User: The target is bacterial 2-amino-4-hydroxy-6-hydroxymethyldihydropteridine pyrophosphokinase: MAHTYLSLGSNLSDRLLYLRRAVQHLSSIPDSRLCGISPIYETEPVSPIAQGDFLNLAISFETGLAPEPLLRTLKDAERAAGRTASPRWGPREIDIDILFYDDLDVAFDGLVIPHPEMHLRRFVLAPLADIAPDLVHPRLGLTVRELLQVCPDAHRVQPFELVQGIV

The starting minibinder is: QELSESELEARAFKKYFKKYKKRAKKQLKKAEKSGDEKKILFAKQYLAYLEYQEKVYKEELKENRLQ

Computed backbone of the complex, before any changes:
């Protein structure tokens, strides 16, 4: 079983509904287990295209899937949650990104782990720090807490109040 | 003087990159004053990433106008 961390985001329509659907599909993946879910954050989009704010969260997840089958399964989960075609840089119903997969440091066509931009994205680091603050980035040698402290990203990231839980 | 949808998008793109590049340059200057090597490195990477994104968007705008 590998321990992996995911970033989820939505900024179209009913953002919470899309996040709930994604979490439900992830929880049902065979040979896998949902281990933790961060609080939700409302975040300014990192895009020059005018669009609404995101809701973002991080997930810790255990899986028997290797990285490539995991990526394919996550793309299936996006579609099952309601992901449709969208313009590059535009708003979307749901995104699921792999942040870490154990301590792997790998790059293939279409799959780079750790996520190559995660340390430059406050909307990734803030929720991740809630569930894995002491996790060390295998390439950068810093903990998630330290990466958040030195993150240069100025986009707004703020806690989002829920009336009901995500699960 | 009314602006087309395409002209409004181009103005929004300019405003976005002007805003975030200005903030990124201020963060770099602050990091340099602090002497923290990791803050300086990541602030430089972030500014370079923004400049790269701006280049990509400008090229995409040119391609759309040629169609």

What is the site like?

Expert: It is mostly loops. Binder helix 1 lies along target E44 to I49 and A154 to H155. Helix 2 runs from a largely nonpolar target patch around H119, L120, L142, V150 and P152 to R88 and W89. All structures and outcomes here are model predictions, untested by experiment.

User: What happens with binder substitutions Y to R at position 20, Q to L at 27 and Y to P at 57?

Expert: Predicted binding is greatly reduced, and the variant cannot be placed reliably. Originally, Y20 hydrogen-bonds to target E44, Q27 grazes target P152, and Y57 meets target P48 and W89. Proline may disrupt helix 2, but its effect is not isolated.

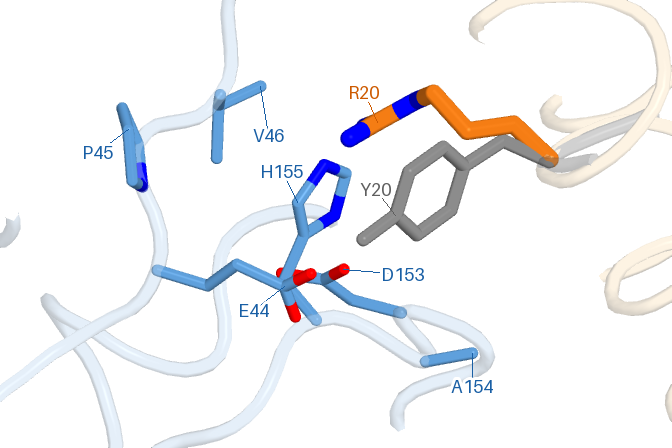
Y to R at position 20, overlaid on the earlier pose near target E44 and H155, with the old side chain gray, the new orange and target residues blue. In every panel, a dashed line is a polar contact in that particular model; a bond that most other predictions lack is treated as absent in the text.

User: And K to F at position 39, F to W at 42 and Q to E at 45?

Expert: This variant ranks worse, with an uncertain pose. Binder K39 and F42 both border target V150, so larger rings might crowd the patch. The starting design remains the incumbent, the best so far.

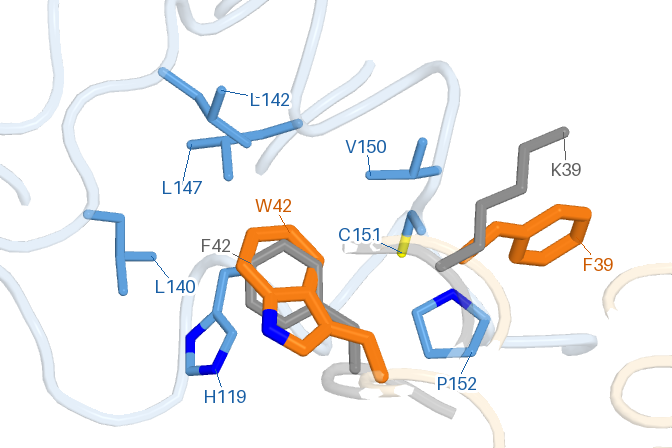
F to W at position 42 and K to F at 39, near target H119, V150 and P152.

User: What about F to L at position 42 alone?

Expert: It is predicted to improve binding and becomes the incumbent. Leucine keeps target H119, V150 and P152 but gives up L140, L142 and L147. Binder Q27 gains a hydrogen bond to the target P152 backbone, so the smaller side chain may let the helices settle better.

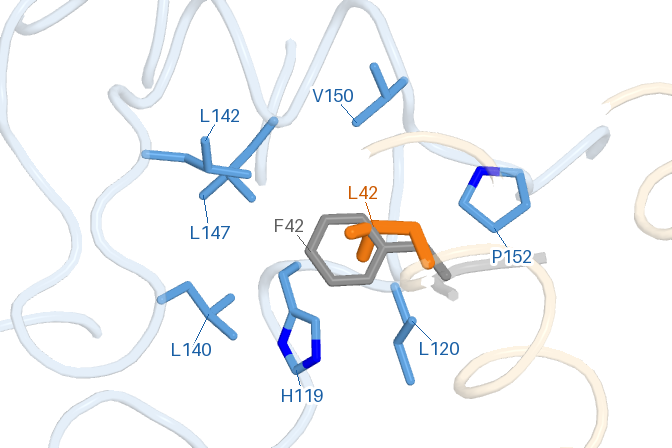
F to L at position 42, beside target H119, V150 and P152.

User: How about F to M at position 13, A to P at 43 and Y to L at 49?

Expert: Predicted binding is essentially unchanged, so the incumbent stays. M13 retains target P48 but loses I49, while P43, like alanine, only skims target P152. L49 still lies against target E117 and L120.

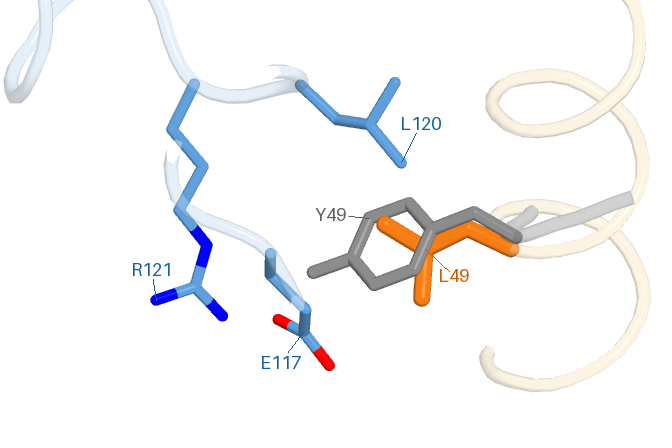
Y to L at position 49, near target E117 and L120.

User: And Y to L at position 49 by itself?

Expert: That is predicted to be neutral and is not kept. Leucine preserves contact with target E117 and L120 without tyrosine's hydrogen bond to E117, suggesting that bond is dispensable.

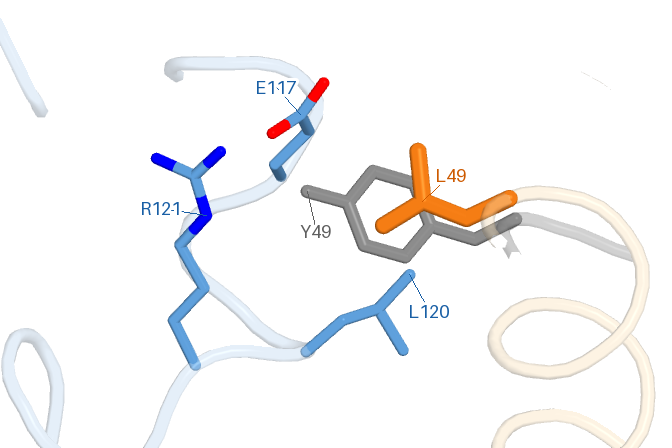
Y to L at position 49, with target E117, L120 and R121.

User: What about F to Y at position 17 and Y to E at 57?

Expert: The pair is expected to reduce affinity. Both new residues touch target P48, and E57 still reaches target W89, but binder Q27 and L42 lose target P152. Glutamate may suit these rings poorly, though either substitution could be responsible.

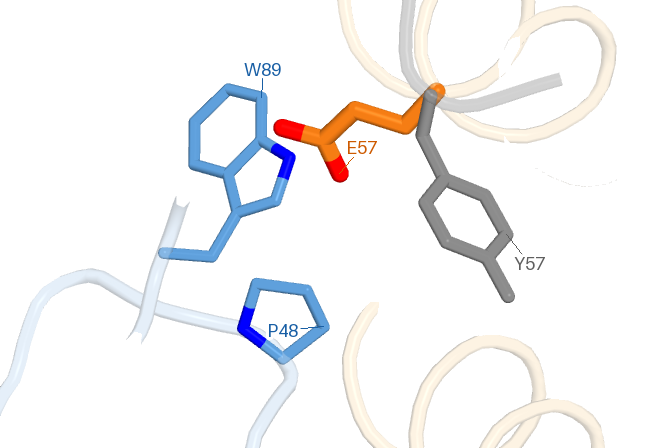
Y to E at position 57, beside target P48 and W89.

User: And Y to H at position 20?

Expert: It ranks about level, leaving the incumbent in place. Histidine loses the hydrogen bond to target E44 but still rests against target H155, so the ring contact may matter more.

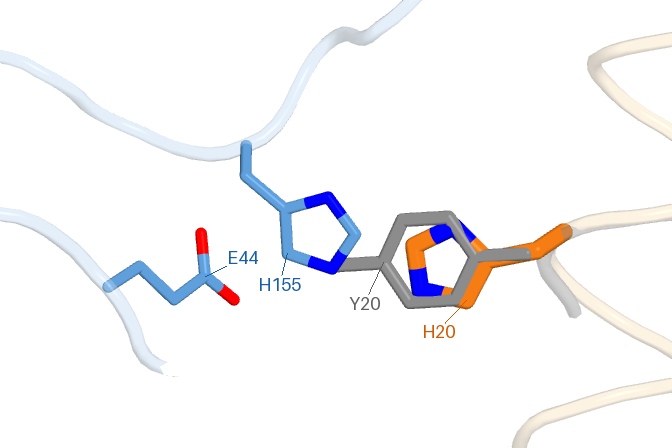
Y to H at position 20, near target E44 and H155.

User: What of Y to N at position 20, Q to S at 45 and Y to R at 49?

Expert: Together they are predicted to impair binding. R49 forms a salt bridge with target E117, but the shorter N20 and S45 hardly reach the target, losing hydrogen bonds to its E44 and H119, respectively. Binder Q27 also loses target P152. The new charge pair apparently cannot compensate.

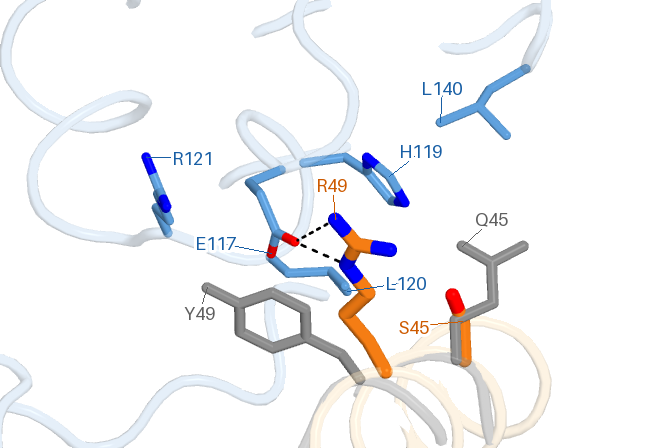
Y to R at position 49 and Q to S at 45, near target E117, H119 and L120.

User: And F to V at position 13, Q to M at 45 and Y to E at 49?

Expert: This variant ranks better and becomes the incumbent. V13 keeps target P48. M45 trades a hydrogen bond to target H119 for nonpolar contact with H119 and L140, a plausible gain, though not isolated. E49 keeps its neighbours but puts a negative charge near target E117, which hardly explains the improvement.

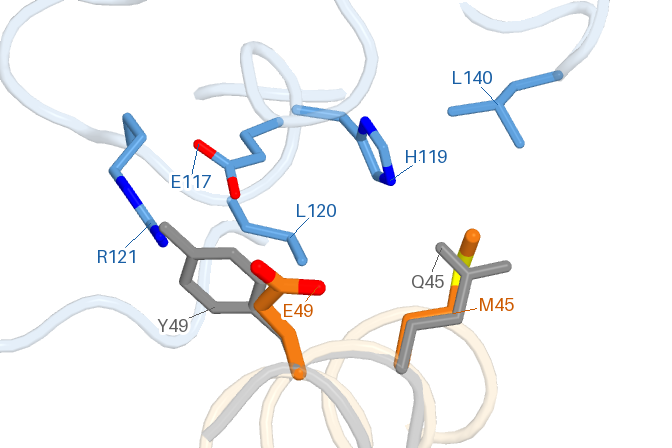
Y to E at position 49 and Q to M at 45, near target E117, H119 and L140.

User: What about R to E at position 23 and E to R at 60?

Expert: Predicted binding is about the same, and neither is retained. E23 touches target A154 as arginine does. R60 loses the salt bridge to target R88 yet lies against R88 and W89, so that bridge seems nonessential.

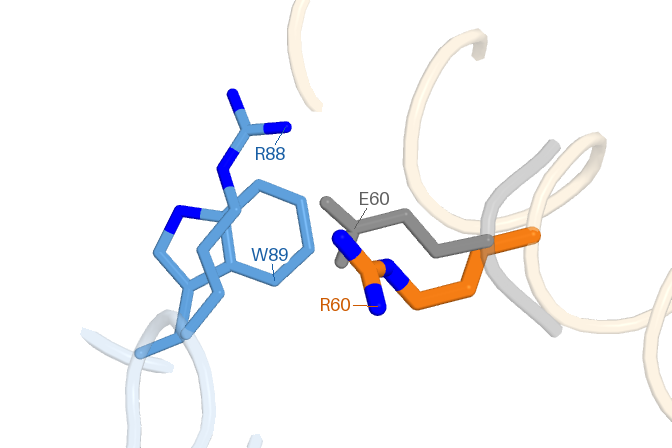
E to R at position 60, beside target R88 and W89.

User: And E to D at position 9, K to L at 38 and E to G at 49?

Expert: The combination is predicted to be strongly deleterious. D9 loses a marginal contact with target I49. L38 shifts from target L142 to V150, giving up a salt bridge to E146. G49 leaves target E117 and L120, and binder L42 and M45 lose target H119. Glycine may also loosen helix 2.

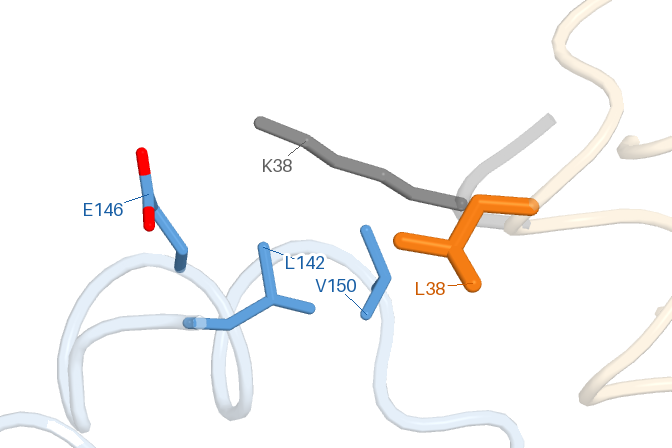
K to L at position 38, near target L142, E146 and V150.

User: How about F to L at position 17, L to F at 42 and Y to D at 46?

Expert: This ranks far worse, with no dependable pose. The starting design accommodates F42, so suspicion falls more on the others. Binder F17 contacts target P48, while Y46 spans target L120, P152 and D153, where aspartate could bring repulsion and lose nonpolar contact.

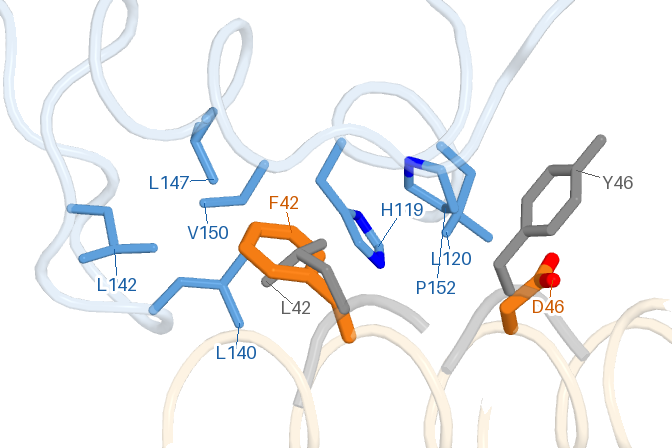
L to F at position 42 and Y to D at 46, near target H119, L120 and P152.

User: And Y to Q at position 16 with Y to M at 57?

Expert: Predicted binding is reduced. M57 preserves contact with target P48, I49 and W89. Q16 keeps target P48 but loses tyrosine's hydrogen bonds to the S47 backbone and H155, making it the likelier cause.

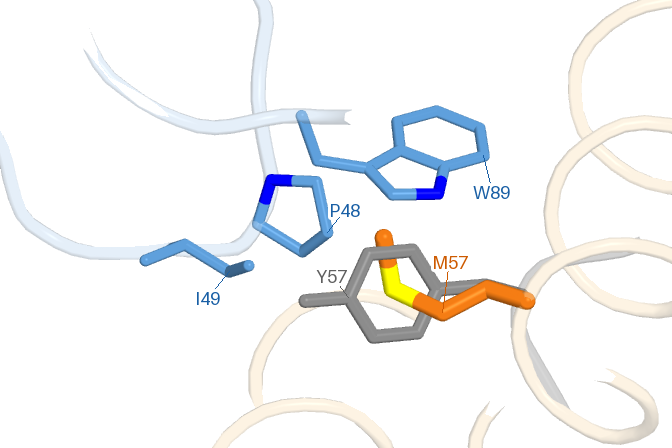
Y to M at position 57, against target P48, I49 and W89.

User: What about F to N at position 17, Y to D at 20 and Y to F at 57?

Expert: These are expected to reduce affinity sharply, and no trustworthy pose emerges. F57 is conservative, whereas N17 removes a ring beside target P48 and D20 could repel target E44. These explanations remain tentative.

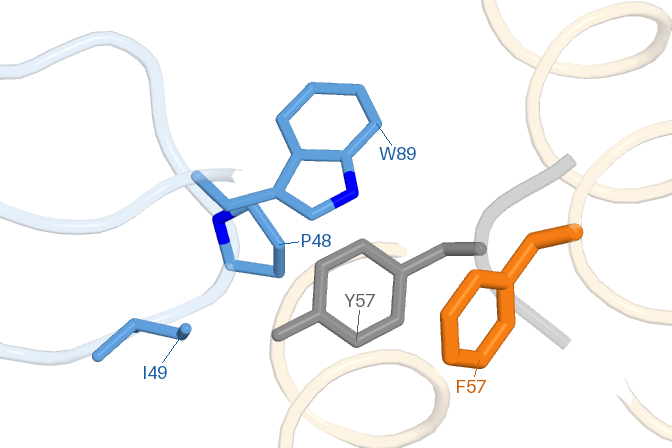
Y to F at position 57, near target P48, I49 and W89.

User: And Y to M at position 16?

Expert: On its own, it is predicted to impair binding severely. Methionine touches target S47, P48 and W89 but cannot reproduce tyrosine's hydrogen bonds. Binder F17 also loses target P48, and Y20 its bond to target E44, suggesting that Y16 positions helix 1.

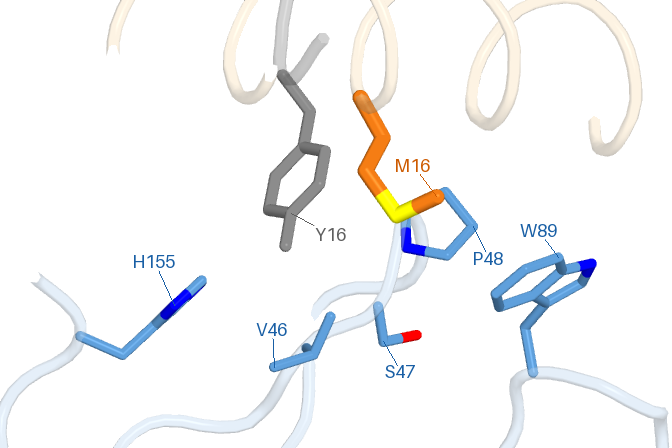
Y to M at position 16, among target S47, P48, W89 and H155.

User: How about L to I at position 42 and A to I at 43?

Expert: The pair is expected to enhance affinity and becomes the incumbent. I42 exchanges target H119 for L142 while keeping V150 and P152. I43 makes firm contact with target P152, which alanine only brushes. Together they probably fit this nonpolar surface better.

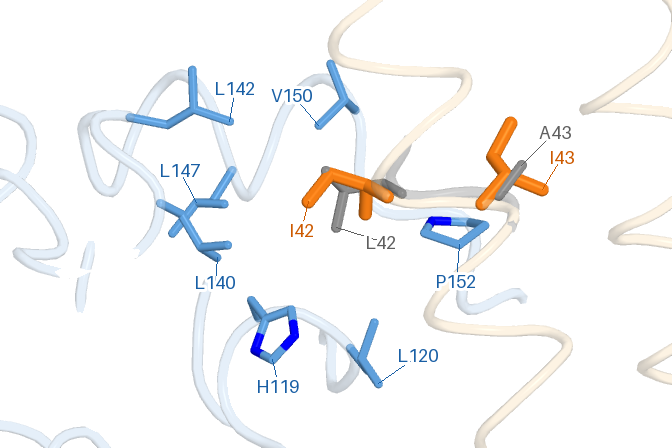
L to I at position 42 and A to I at 43, near target L142, V150 and P152.

User: And Y to H at position 16, I to R at 43 and E to K at 60?

Expert: This ranks worse and is not kept. R43 still meets target P152, while K60 loses the salt bridge to target R88. H16 retains only target P48, without tyrosine's hydrogen bonds, consistent with the other replacements there.

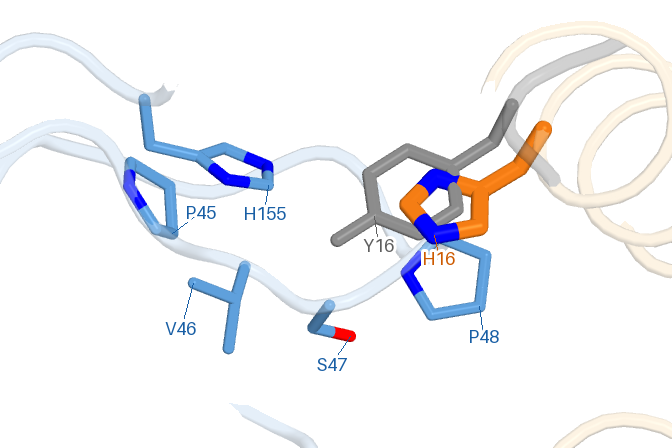
Y to H at position 16, near target S47, P48 and H155.

User: Which design is best overall?

Expert: The incumbent, carrying V13, I42, I43, M45 and E49, ranks far better than the start and has a confidently predicted interface. Its sequence is: QELSESELEARAVKKYFKKYKKRAKKQLKKAEKSGDEKKILIIKMYLAELEYQEKVYKEELKENRLQ

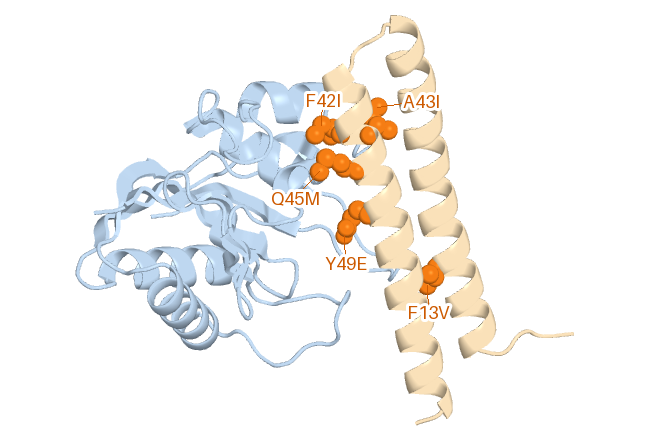
The final complex, with the target pale blue, the binder pale orange and side chains differing from the start as orange spheres.

User: What does this target want from a binder?

Expert: The predictions favor tyrosine at binder position 16, hydrogen-bonding to the target S47 backbone and H155, and a ring at 20 against target H155. On helix 2, they favor medium-sized aliphatic residues at 42, 43 and 45, covering target H119, L140, L142, V150 and P152. Binder F17, Y46 and Y57 appear worth keeping for their nonpolar contacts, though none is varied alone. Positions 13, 23, 49 and 60 seem more tolerant.

The predictions argue against replacing Y16. More tentatively, since the evidence comes from combined substitutions, they disfavor tryptophan at 42, short polar residues at 17, 20 and 46, glycine at 49 and proline at 57.